# Designing a nanobody against a bacterial plasmid stabilization protein

The target, a bacterial plasmid stabilization system protein: MVIYRTDDFLHDVEKLPTEAKRLLKKQEAIFIKSWLDPRLHVKKLKGFEGVYSIRITRRYRVLFYFRAKDAVFFAVGHRKEIYKRK

The starting nanobody, numbered sequentially along its chain: QVQLQESGGGLVQAGGSLRLSCAASGNSSSLDFTGWYRQAPGKEREFVAAILSNDETYYADSVKGRFTISRDNAKNTVYLQMNSLKPEDTAVYYCASDLTTYWGQGTQVTVSS

All structures and binding changes here come from computation rather than measurement.

## CDR2 at the target's W35 and L36

Q: Is swapping Y to E at position 58 predicted to improve on the starting nanobody?

A: Yes, greatly. In CDR2, Y58 rests against the target's W35 and L36. E58 instead hydrogen-bonds to W35, whose ring NH can suit a carboxylate, and the binder's framework R45 gains contact with the target's P38. This mutant becomes the parent sequence, the best design so far, on which subsequent swaps are made.

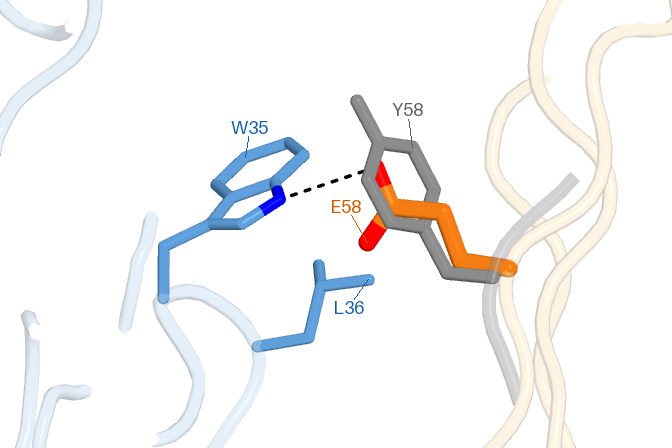
Y to E at position 58, with the old side chain gray, the new one orange and the target's W35 and L36 blue. Throughout, dashed lines are the polar contacts of just the one model drawn; a bond that most other predictions lack is treated as absent in the text.

Q: Does E to P at position 58 strengthen the binder's modelled hold on the target?

A: No, predicted binding weakens. Proline cannot supply the side-chain hydrogen bond to the target's W35 and only grazes L36. E58 stays.

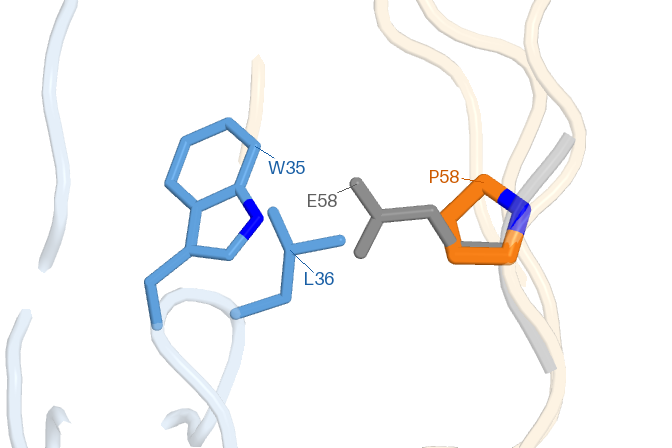
E to P at position 58, beside the target's W35 and L36.

## CDR3 around the target's K43

Q: Would T to E at position 101 be a predicted gain or loss for binding?

A: A large loss. T101, in CDR3, just brushes the target's K43. A glutamate might be expected to pair with that lysine, but E101 makes no lasting target contact. So small a contact change does not explain the size of the drop, and T101 stays.

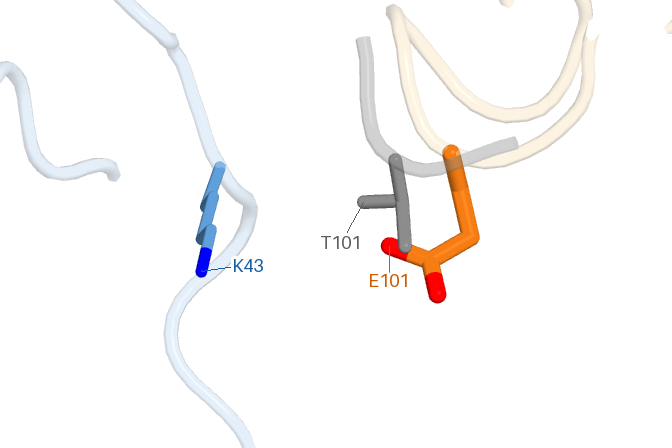
T to E at position 101, near the target's K43.

Q: How does L to F at position 99 affect predicted recognition of the target?

A: Recognition improves. L99, in CDR3, lies against the target's W35, V42, K43, K44 and Y52. F99 keeps W35, V42 and Y52, and exchanges the lysines for L36. The binder's F33 also reaches L36. Its T100 trades a hydrogen bond to the backbone of V42 for contact with P38, which R45 leaves. The larger ring probably fills this hydrophobic patch better, and F99 joins the parent sequence.

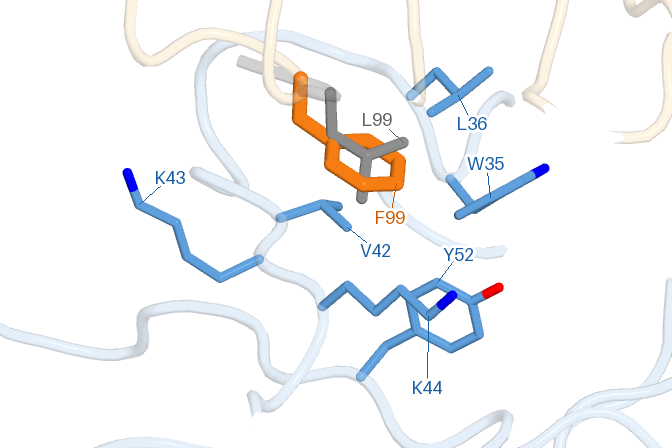
L to F at position 99, among the target's W35, L36, V42, K43, K44 and Y52.

## CDR2 and CDR3 across the shared surface

Q: Is a mutant with E to R at position 58 and T to L at position 101 expected to beat the parent sequence?

A: No, it is a large step backward. In the parent sequence, E58 now leans on the target's L36, and T101 hydrogen-bonds to K43. The mutant reverses one charge and removes that hydroxyl, but it cannot be placed reliably on the target, and neither swap can be blamed alone. Both are dropped.

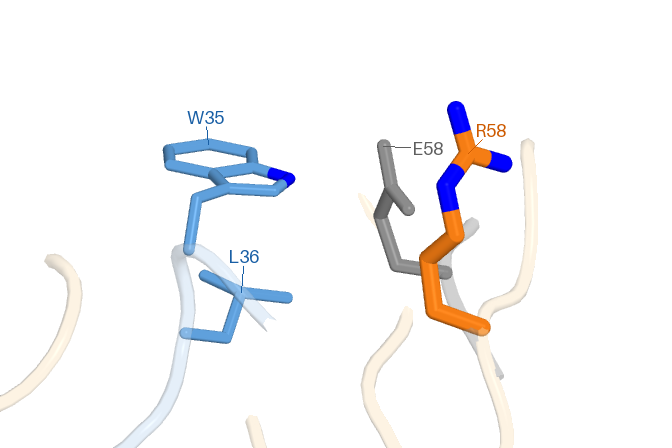
E to R at position 58, with the target's W35 and L36.

Q: Does E to I at position 58 tighten predicted binding?

A: No, it weakens it. Both side chains touch the target's L36, and the mutant's W103 even adds contact with P38, so the contacts leave the decline unexplained. Isoleucine may simply be too nonpolar here. E58 remains.

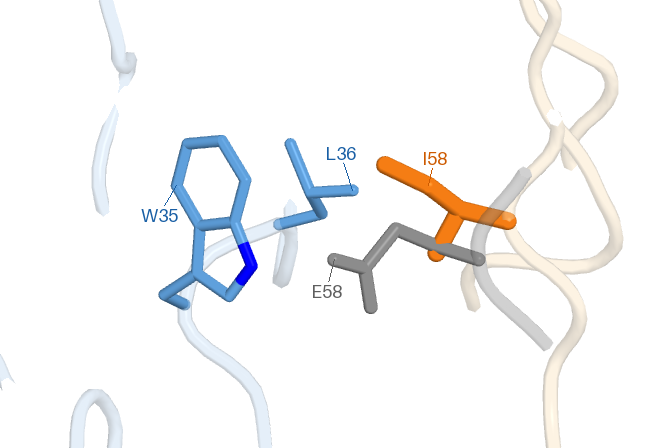
E to I at position 58, next to the target's W35 and L36.

Q: Is T to L at position 100 a computed gain or loss?

A: A large loss. T100, in CDR3, sits against the target's P38, while L100 hardly reaches it, although the binder's F99 picks up K44. The compact threonine probably fits this spot better, and it is kept.

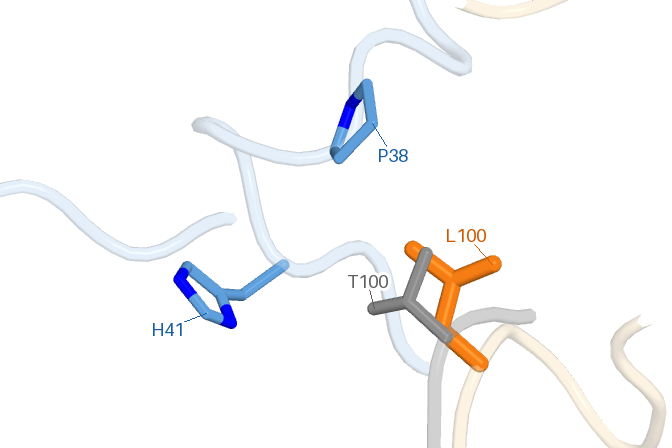
T to L at position 100, by the target's P38 and H41.

Q: What do E to R at position 56 and T to L at position 57 do to modelled recognition?

A: Recognition improves. Neither original CDR2 residue has a steady target contact. R56 now lies against the target's F66, as arginine's long, flat-ended side chain often does with aromatic rings, and the binder's L52 gains contact with W35. L57 stays clear of the target. R56 is a plausible contributor, but the swaps are not tested apart. Both enter the parent sequence.

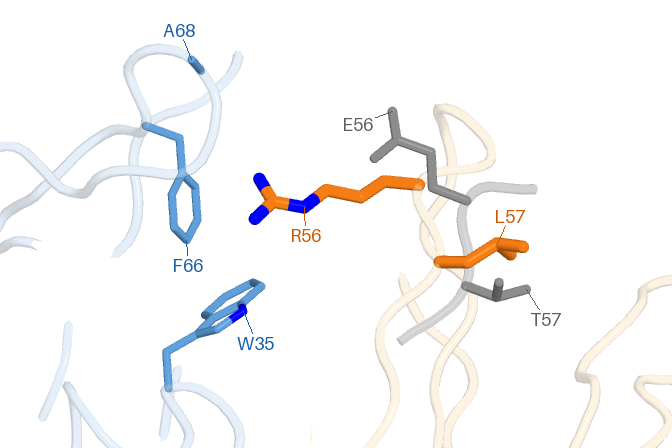
E to R at position 56 and T to L at position 57, with the target's W35, F66 and A68.

Q: Is F to L at position 99 predicted to improve on this parent sequence?

A: No, it is a step backward. L99 keeps the target's V42, K43 and Y52 and adds K44, but gives up W35 and L36. The binder's F33 also leaves L36 for K44 and Y52, while T100 regains its hydrogen bond to the V42 backbone. Covering W35 and L36 appears to matter more, so F99 stays.

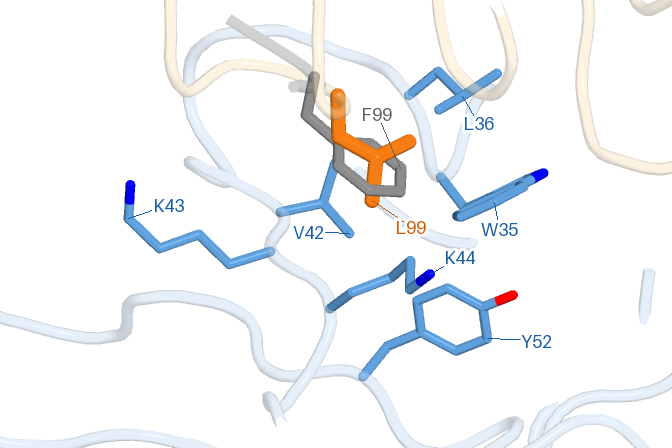
F to L at position 99, amid the target's W35, L36, V42, K43, K44 and Y52.

Q: Does E to Y at position 58 strengthen the predicted hold on the target?

A: No, it becomes much weaker. Here E58 both touches the target's W35 and L36 and hydrogen-bonds to W35. Tyrosine keeps the packing but loses the bond, and the binder's L52 comes away from W35. Packing alone seems insufficient, and E58 is retained.

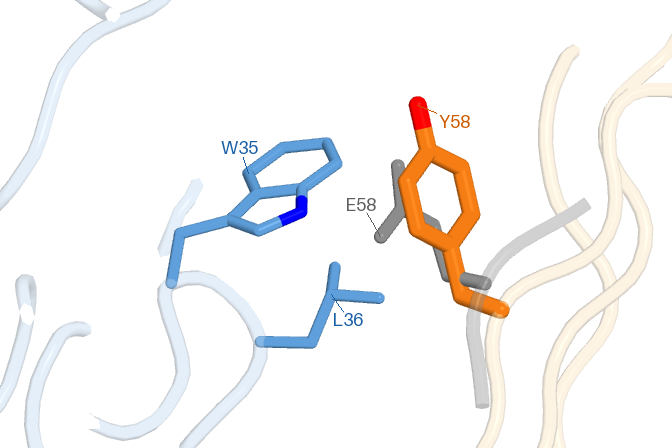
E to Y at position 58, against the target's W35 and L36.

## CDR1 and the neighbouring loops

Q: Would F to S at position 33 with D to G at position 55 be a predicted gain or loss?

A: Neither one. F33, in CDR1, touches the target's L36, a contact that S33 loses, while the binder's F99 gains K44. Position 55, in CDR2, has no steady contact either way. The ring at 33 may be dispensable, or the swaps may offset each other. The parent sequence is unchanged.

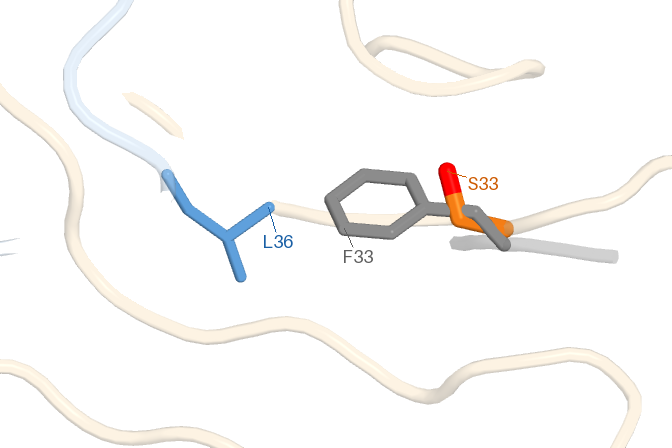
F to S at position 33, near the target's L36.

Q: How does predicted recognition respond to S to I at position 28, T to V at position 34, A to G at position 50 and S to G at position 53?

A: It improves. Of these CDR1 and CDR2 residues, only A50 even grazes the target, at L36, and no replacement makes a steady contact. Contacts therefore offer no explanation. Loop shape might be involved, but no single swap can take the credit. All four are carried forward.

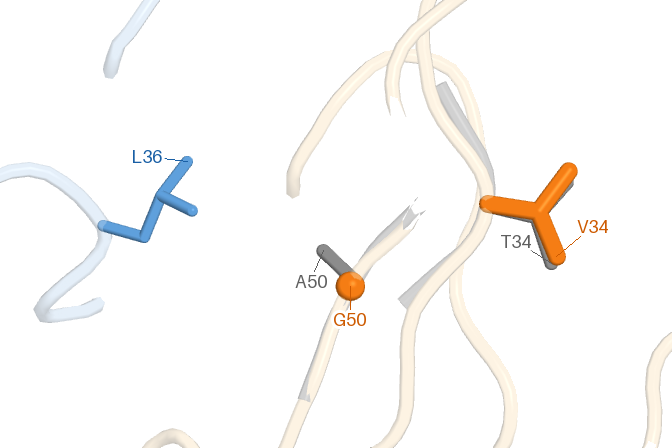
A to G at position 50 and T to V at position 34, with the target's L36.

Q: Is F to V at position 33 together with F to L at position 99 a predicted improvement?

A: No, a large step backward. V33 leaves the target's L36 and only skims K44. L99 holds L36 and V42 but loses W35, K43 and Y52. The binder's D32 loses its packing and salt bridge with K44, and E58 its hydrogen bond to W35, despite a new backbone hydrogen bond between the binder's L52 and K44. L99 alone is unfavorable in an earlier parent sequence, so valine's share is unclear. Both phenylalanines stay.

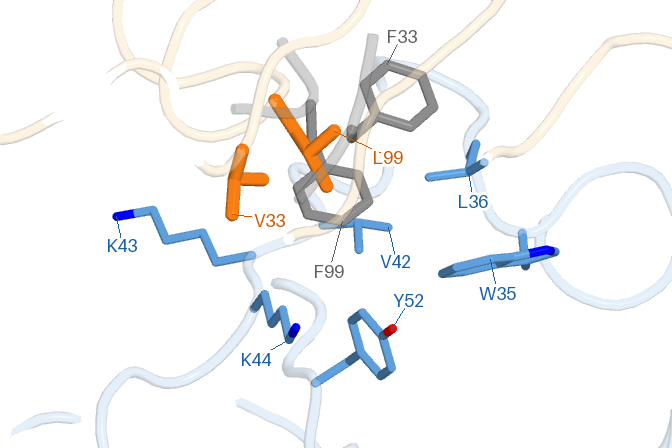
F to L at position 99 and F to V at position 33, with the target's W35, L36, V42, K43, K44 and Y52.

Q: Does F to W at position 33 strengthen modelled binding?

A: No, it weakens it sharply. W33 still touches the target's L36, but the binder's D32 stops packing against K44 and its L52 against W35. The bulkier ring may displace its neighbours, and F33 is kept.

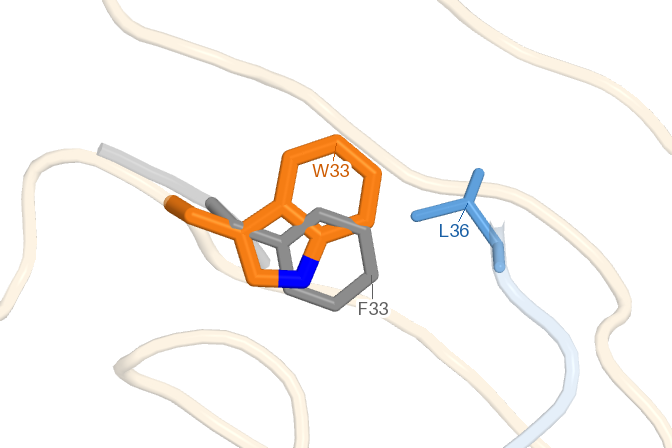
F to W at position 33, beside the target's L36.

Q: Would D to Y at position 98 be an expected gain or loss for binding?

A: A large loss. D98, in CDR3, only brushes the target's K43, and the mutant yields no dependable bound arrangement to inspect. The small acidic side chain might support the loop or complement the lysine's charge. D98 stays.

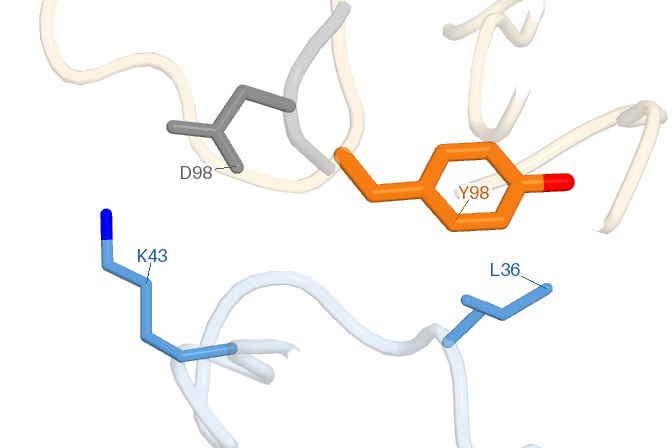
D to Y at position 98, laid onto the parent sequence's pose, with the target's L36 and K43.

Q: In the current parent sequence, how does E to Y at position 58 affect predicted recognition?

A: Recognition suffers. Tyrosine again preserves packing on the target's W35 and L36 but lacks glutamate's hydrogen bond to W35. The binder's D32, L52 and R56 also stop packing against K44, W35 and F66, respectively, which suggests that position 58 helps seat the wider interface. E58 stays.

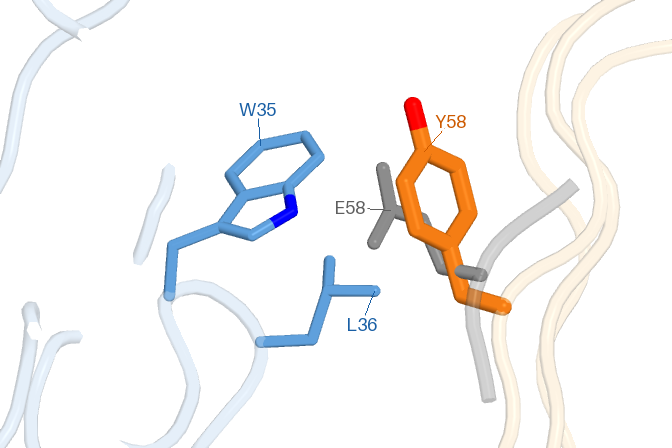
E to Y at position 58, alongside the target's W35 and L36.

## The whole interface

The best design carries I28, V34, G50, G53, R56, L57, E58 and F99. It is predicted to bind far better than the starting nanobody, with a confidently modelled interface.

Its sequence: QVQLQESGGGLVQAGGSLRLSCAASGNISSLDFVGWYRQAPGKEREFVAGILGNDRLEYADSVKGRFTISRDNAKNTVYLQMNSLKPEDTAVYYCASDFTTYWGQGTQVTVSS

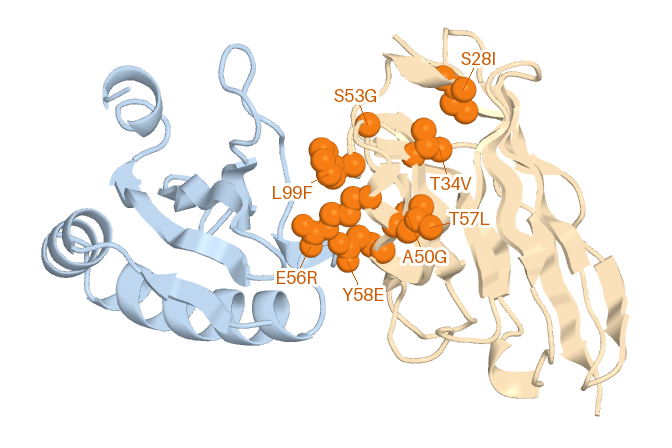
The final complex, with the target pale blue, the binder pale orange and side chains that differ from the start as orange spheres.

The predictions favor a binder that surrounds the target's W35 and L36. They prefer phenylalanine to leucine at binder position 99, where it also spans V42, K43 and Y52. At 58 they favor glutamate, which can both pack and accept a hydrogen bond from W35. The binder's L52 touches W35, and its F33 and F47 touch L36. Framework Y37 hydrogen-bonds to the L36 backbone and rests on P38, though positions 37, 47 and 52 are never varied.

Around this core, the predictions favor compact threonines at 100, against the target's P38, and at 101, hydrogen-bonded to K43, along with aspartate at 98. The binder's D32 forms a salt bridge with K44 and its R56 meets F66, although neither contribution is isolated.

The predictions argue against tyrosine, proline or isoleucine at 58, and against enlarging side chains to W33, Y98, L100 or E101. Extra bulk is favored at 99, but a nearby hydrophobic residue or lysine on the target does not by itself justify a bigger or oppositely charged partner.